The target is the bacterial large ribosomal subunit protein uL13, and the binder is a nanobody; each chain is numbered sequentially as shown, not by an antibody scheme.

Target sequence: MNRTLHTVDATLLTPGRLASRIAGLLMGKHKPDYLPYTDCGDQVKVINTSAMKLNPKKLAVTEIKYHTLHPGGLKRRLAKTYTTQQLLRHAVNNMLPKNKLRDRMLKRLTIE
Starting binder sequence: EVQLVESGGGLVQAGGSLRLSCVASGITIEDDQLAWYRQPPGNERDWVATIYDRETEYADSVKGRFTVSRDNAKNTLYLQMNSLEPEDTATYYCWDNDNEIWGQGTLVTVSS

Here is the predicted structure of the unmutated complex.
Amino acid sequence: MNRTLHTVDATLLTPGRLASRIAGLLMGKHKPDYLPYTDCGDQVKVINTSAMKLNPKKLAVTEIKYHTLHPGGLKRRLAKTYTTQQLLRHAVNNMLPKNKLRDRMLKRLTIE
Amino acid sequence: EVQLVESGGGLVQAGGSLRLSCVASGITIEDDQLAWYRQPPGNERDWVATIYDRETEYADSVKGRFTVSRDNAKNTLYLQMNSLEPEDTATYYCWDNDNEIWGQGTLVTVSS
Repeated sequence: MNRTLHTVDATLLTPGRLASRIAGLLMGKHKPDYLPYTDCGDQVKVINTSAMKLNPKKLAVTEIKYHTLHPGGLKRRLAKTYTTQQLLRHAVNNMLPKNKLRDRMLKRLTIE
Repeated sequence: EVQLVESGGGLVQAGGSLRLSCVASGITIEDDQLAWYRQPPGNERDWVATIYDRETEYADSVKGRFTVSRDNAKNTLYLQMNSLEPEDTATYYCWDNDNEIWGQGTLVTVSS
């Protein structure tokens, strides 16, 4: 398998712009032989997330849903309570296709 | 051939100044997210400064002493380093985040 490591510097970039680039690399959309539903994407390492460009007004009102193990276990937390790494990982997760390969793609993402 | 070439390194006394240059060839860096990193002897590469659009950001250890800038007409990224300290001794690298390209590095030595 010919997977390349891509390093992406998050400095001065928004979570949305980063997540779009990262998702494309994880899926392999940059490759000429890209096929949907084939795990042909690359590895991605993101650095400098502490210097990512954030919108505090948006973070204060955006809710992120999560599941607990208990019955009726859908919960919500405000995005502002999450770390920058968690916010970026969430944004990437939302941009990946909802298929059996998504967990494998996310395992190739390292956020420092 | 696409490359980034750093220059301007050398030996300087503590309290002195140096200006590093990073000249790009084979690409235009005008709209790219560009950064300086440094690798002290025997250590990992550390982020120093980033410029993107009209914004700049600096590592805490260099704020107020270092200034990153670029000259689009010369296709060149600069790092002005003032009030140098022995802890600034490192090989300095430029990074083009959009093209995922490192320069070859230029050595800066700050003596007491």

Nothing here is measured in a lab: the structures are modelled, and each mutation's effect is called from how a structure prediction model scores the interface.

Q: If you tried Glu57Tyr in the binder, what outcome for binding would you anticipate?

A: A decline, and a large one is predicted, so the working design remains the starting sequence. Position 57 is in CDR2, where the binder's Glu57 rests against Thr11 and Leu12 of the target. With Tyr57 the model no longer places the interface with confidence. A likely reason is size: a bulky aromatic ring replaces a slimmer, charged side chain.

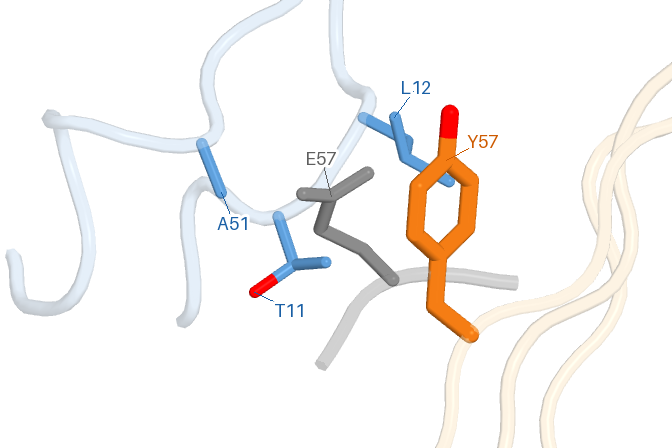
Glu57Tyr in the binder, with the old side chain in gray, the new one in orange and target residues Thr11, Leu12 and Ala51 in blue. Each close-up shows one of several predicted models, with close polar atoms joined by dashes; the description keeps to bonds found in a majority of the models.

Q: Does the Thr50Val + Glu57Ser + Asn97Leu + Glu100Tyr variant show enhanced affinity over the working design?

A: No, diminished: the predicted loss is large, and the working design stays. Two mutations are in CDR2, where Thr50 and Glu57 both pack against target Thr11 and Leu12. The other two are in CDR3. There, Asn97 hydrogen-bonds through its side chain to the backbone of target Asp9, and Glu100 contacts His6 and forms a salt bridge with Arg21. No reliable arrangement is modelled for the variant. Leu97 and Tyr100 cannot replace that polar and charged chemistry, which may contribute, but the trial cannot say which mutation does the damage.

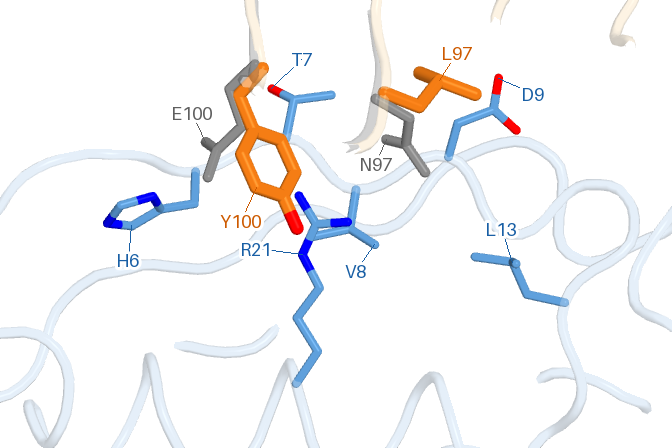
Asn97Leu and Glu100Tyr laid onto the earlier design's pose, near target residues His6, Thr7, Val8, Asp9, Leu13 and Arg21.

Q: Is Thr50Ser an upgrade?

A: No, a downgrade: binding is predicted to be worse, though not as drastically as in the trials above, and the mutation is dropped. Thr50, in CDR2, packs on target Thr11 and Leu12. Serine keeps the hydroxyl but lacks threonine's methyl group, so it probably offers those residues less to pack against. The model has no firm placement for Ser50.

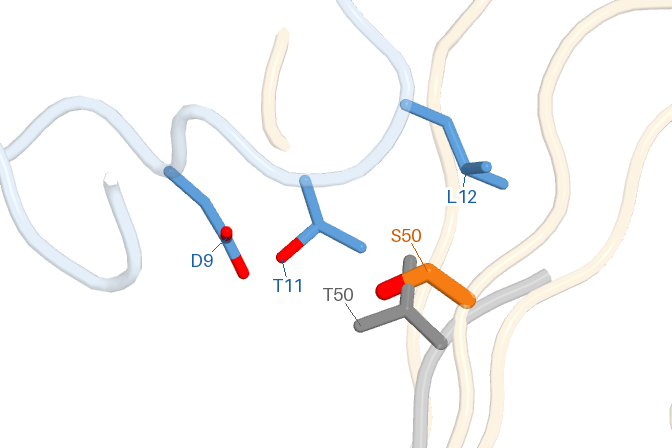
Thr50Ser in the binder, near target residues Asp9, Thr11 and Leu12.

Q: If you tried Asp32Asn in the binder, what outcome for binding would you anticipate?

A: An improvement, by prediction, and Asn32 joins the working design. This CDR1 residue has no lasting contact with the target before or after the change, so its own contacts do not explain the gain. The visible difference is next door, where the binder's Gln33 adds a hydrogen bond to target Asp9. Removing a negative charge near that acidic residue may help, but this is only an inference.

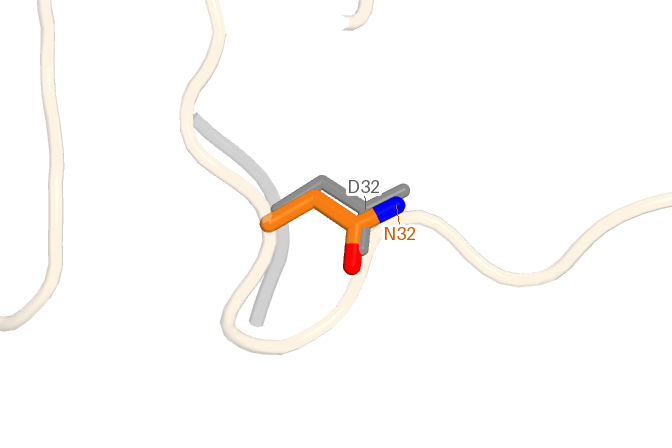
Asp32Asn in the binder, with no target residue close enough to be drawn.

Q: Does the Gln33Glu variant show enhanced affinity over the working design?

A: No, diminished, with a large predicted drop, so Gln33 stays. This CDR1 side chain packs on target Asp9, hydrogen-bonds to it, and also bonds to the backbone of Asp9 and Thr11. Glutamate is almost the same size but negatively charged. Placing it beside the acidic Asp9 probably causes repulsion, and the model loses confidence in the interface.

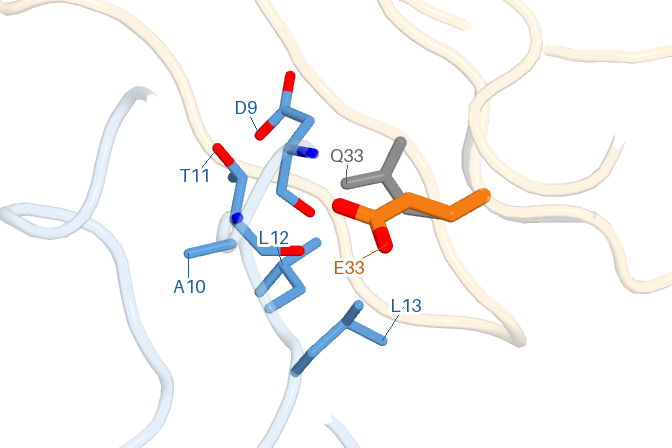
Gln33Glu laid onto the earlier design's pose, near target residues Asp9, Ala10, Thr11, Leu12 and Leu13.

Q: Is Thr50Glu + Glu55Asp + Thr56Glu + Glu57Asp an upgrade?

A: No, a downgrade, and a large one in the prediction; none of the four is kept. All are in CDR2. Before the change, Thr50 packs on target Thr11, Glu55 packs on Leu12 and forms a salt bridge with Lys53, Thr56 just grazes Leu12, and Glu57 packs on Thr11 and Leu12. Afterwards no dependable pose is found. Putting a charge at position 50, where a small side chain had packed, is one plausible problem, but the four effects cannot be separated.

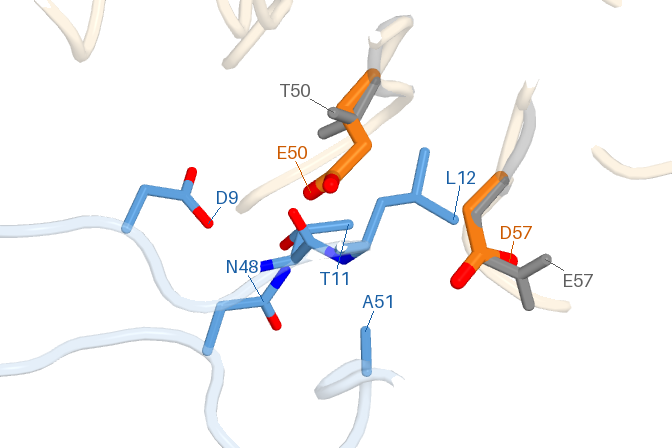
Thr50Glu and Glu57Asp laid onto the earlier design's pose, near target residues Asp9, Thr11, Leu12, Asn48 and Ala51.

Q: If you tried Thr28Ile + Asp53Arg + Glu55Ala + Glu57Phe in the binder, what outcome for binding would you anticipate?

A: A decline, again predicted to be large, and the working design is unchanged. Thr28 in CDR1 and Asp53 in CDR2 have no steady contact with the target to lose. Glu55 and Glu57, also in CDR2, do: both pack on target Leu12, Glu57 also touches Thr11, and Glu55 pairs with Lys53. Alanine has no charge with which to keep that salt bridge, a probable cost, though the trial does not isolate it.

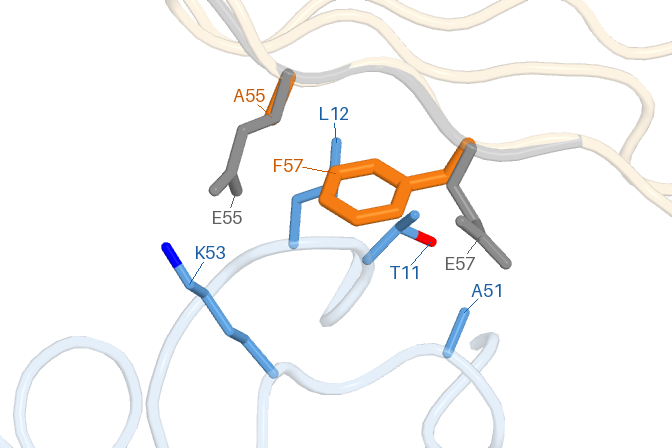
Glu55Ala and Glu57Phe laid onto the earlier design's pose, near target residues Thr11, Leu12, Ala51 and Lys53.

Q: Does the Gln33Asn variant show enhanced affinity over the working design?

A: Yes, enhanced, according to the prediction, and Asn33 is carried forward. The contacts alone would not suggest it: Gln33's hydrogen bonds and its packing on target Asp9 disappear, and Asn33 makes only slight contact with Thr11 and Leu13. In exchange, the binder's Trp95, in CDR3, now packs on Asp9. Asparagine is shorter but still a neutral amide, so it may leave the tryptophan more room.

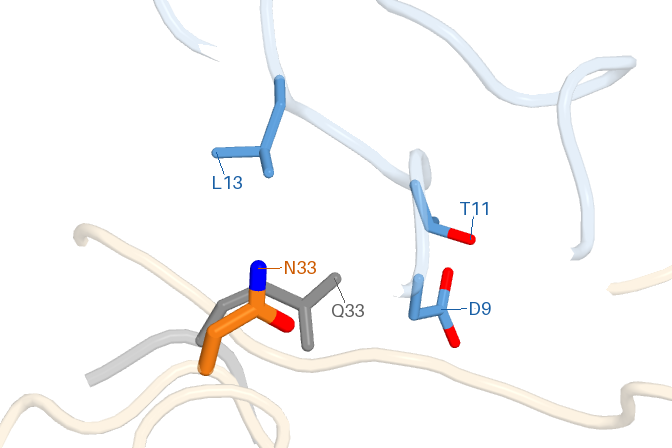
Gln33Asn in the binder, near target residues Asp9, Thr11 and Leu13.

Q: Is Asp98Pro an upgrade?

A: No, a downgrade, with a large predicted loss, so Asp98 is retained. This CDR3 residue only skims target Arg21, and so small a contact hardly accounts for so big an effect. Proline restricts the backbone, which might disturb the loop and its neighbors, but the contacts do not show this.

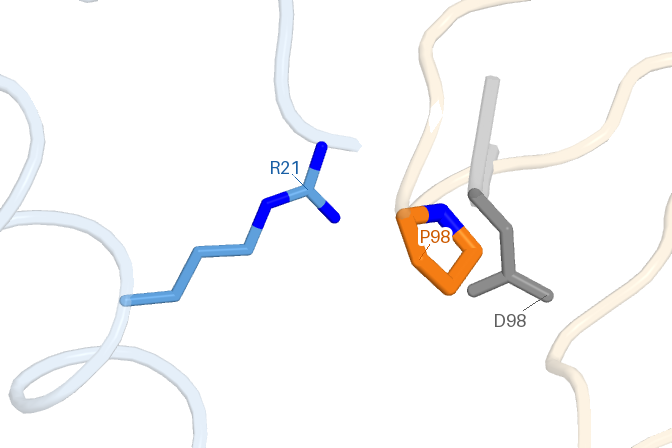
Asp98Pro in the binder, near target residue Arg21.

Q: If you tried Asn97Tyr in the binder, what outcome for binding would you anticipate?

A: A decline, and the prediction makes it a large one; Asn97 stays. In CDR3, its side chain packs on target Asp9 and hydrogen-bonds to that residue's backbone, while its own backbone bonds to Arg21. Tyrosine is much larger and has no amide group, so it probably cannot take over this role. The model finds no trustworthy placement for it.

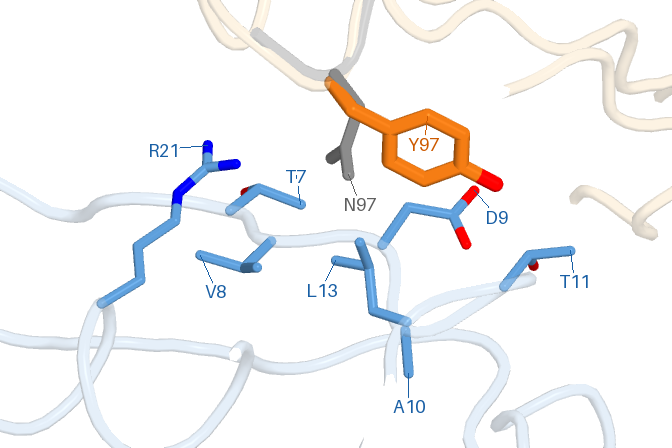
Asn97Tyr laid onto the earlier design's pose, near target residues Thr7, Val8, Asp9, Ala10, Thr11, Leu13 and Arg21.

Q: Does the Asn33Asp + Tyr52Met + Trp95Tyr + Glu100Lys variant show enhanced affinity over the working design?

A: No, diminished, and by a wide predicted margin; all four are discarded. Asn33 makes only light contact, but the others do more. Tyr52, in CDR2, packs on target Leu12 and Leu13 and hydrogen-bonds to Arg17. In CDR3, Trp95 packs on Thr7 and Asp9, while Glu100 bonds to His6 and the backbone of Thr7 and pairs with Arg21. Lys100 would set positive against positive at Arg21, a likely penalty, but its share of the loss is unknown.

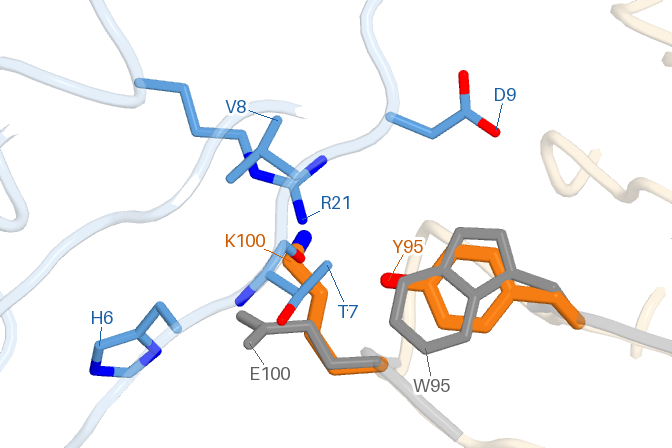
Trp95Tyr and Glu100Lys laid onto the earlier design's pose, near target residues His6, Thr7, Val8, Asp9 and Arg21.

Q: Is Asp53Glu + Glu55Asp + Glu57Lys + Asp98Pro an upgrade?

A: Yes, an upgrade in the prediction, and all four enter the working design. In CDR2, Glu53 now brushes target Arg17, Asp55 keeps both the packing on Leu12 and the salt bridge with Lys53, and Lys57 packs on Thr11, Leu12 and Ala51, where Glu57 had reached only Leu12. In CDR3, Pro98 grazes Arg21 just as Asp98 did. The longer reach of Lys57 is the clearest gain in contact, but the credit belongs to the group. Proline at 98, harmful alone, is evidently tolerated in this company.

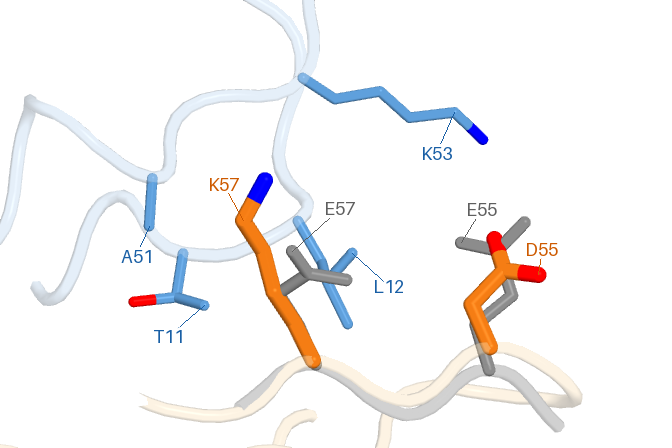
Glu55Asp and Glu57Lys in the binder, near target residues Thr11, Leu12, Ala51 and Lys53.

Q: If you tried Tyr52Met in the binder, what outcome for binding would you anticipate?

A: A decline, predicted to be large, so Tyr52 stays. This CDR2 side chain packs on target Leu12 and Leu13 and hydrogen-bonds to Arg17. Methionine is hydrophobic too, but has neither the aromatic ring nor the hydroxyl, and the model cannot settle on a pose. Greasiness alone is probably not enough here.

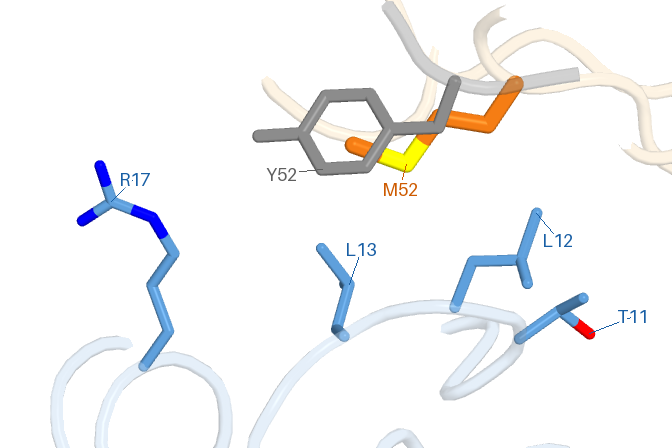
Tyr52Met in the binder, near target residues Thr11, Leu12, Leu13 and Arg17.

Q: Does the Lys57His variant show enhanced affinity over the working design?

A: No, diminished, with a large drop predicted, and Lys57 is kept. Here the contacts give no explanation: in CDR2, His57 packs on the same target residues as Lys57, namely Thr11, Leu12 and Ala51. Histidine is shorter and usually uncharged at neutral pH, which may matter, but nothing modelled confirms it.

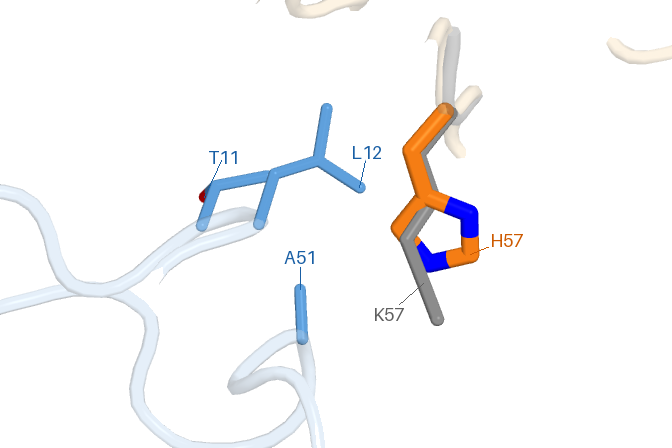
Lys57His in the binder, near target residues Thr11, Leu12 and Ala51.

Q: Is Tyr52Ser + Thr56Gln + Lys57Arg + Glu100Tyr an upgrade?

A: No, a downgrade, again large by prediction, and the working design holds. Three mutations are in CDR2: Tyr52 and Lys57 make the contacts already described, and Thr56 barely meets target Leu12. The fourth, in CDR3, removes Glu100 and with it the negative charge that pairs with Arg21. Serine is also far too small to replace the ring of Tyr52. Either loss could weaken the interface, but the trial does not separate them.

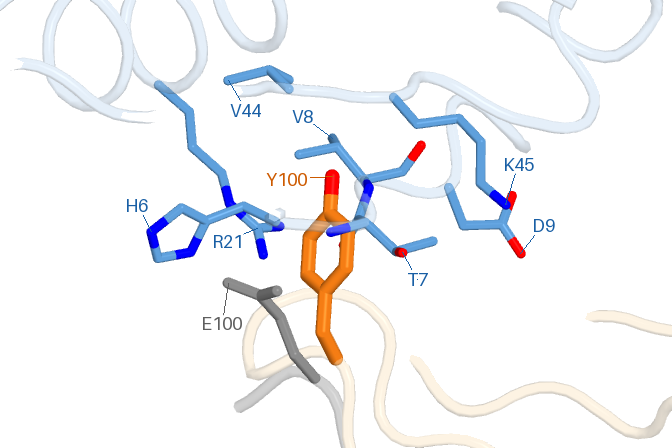
Glu100Tyr laid onto the earlier design's pose, near target residues His6, Thr7, Val8, Asp9, Arg21, Val44 and Lys45.

Q: If you tried Tyr52Asp + Glu53Met + Asp55Thr + Glu100Gln in the binder, what outcome for binding would you anticipate?

A: A decline, and a large one in the prediction; nothing is carried forward. Three mutations are in CDR2 and Glu100Gln is in CDR3. Thr55 and Gln100 are both neutral, so neither can keep the salt bridges that Asp55 and Glu100 make with target Lys53 and Arg21. That is a reasonable suspect, alongside the loss of Tyr52, but no single mutation can be blamed.

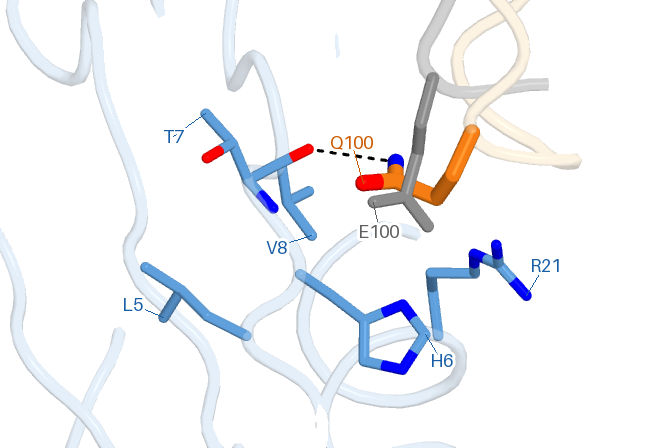
Glu100Gln in the binder, near target residues Leu5, His6, Thr7, Val8 and Arg21.

Q: Which design stands at the end?

A: The one carrying Asp32Asn + Gln33Asn + Asp53Glu + Glu55Asp + Glu57Lys + Asp98Pro. It is predicted to be far better than the start, though its modelled interface earns only moderate confidence.

Final binder sequence: EVQLVESGGGLVQAGGSLRLSCVASGITIEDNNLAWYRQPPGNERDWVATIYERDTKYADSVKGRFTVSRDNAKNTLYLQMNSLEPEDTATYYCWDNPNEIWGQGTLVTVSS

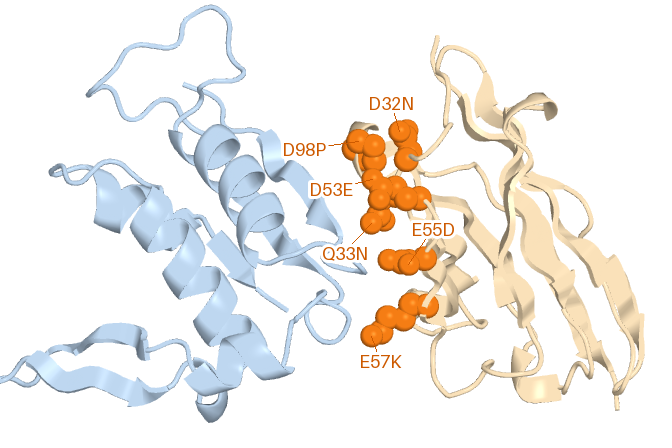
The whole final complex, with the target in pale blue, the binder in pale orange and the side chains that differ from the start as orange spheres.

Q: What does this target want from a binder?

A: The predictions favor a tyrosine at 52, packed on target Leu12 and Leu13 and bonded to Arg17; methionine alone fails there. They favor asparagine at 97, against Asp9, and threonine over serine at 50. Acidic residues at 55 and 100 suit the basic Lys53 and Arg21; every variant that removes either charge does worse, though always alongside other mutations. Trp95 packs on Thr7 and Asp9, but its replacement is never tested alone. At 33, a small neutral amide does best, and an acid near Asp9 is best avoided. Position 57 is touchy: lysine sits in the best design, while tyrosine and histidine each fail alone. Proline at 98 depends on its surroundings, so it is worth testing in combination as well as alone.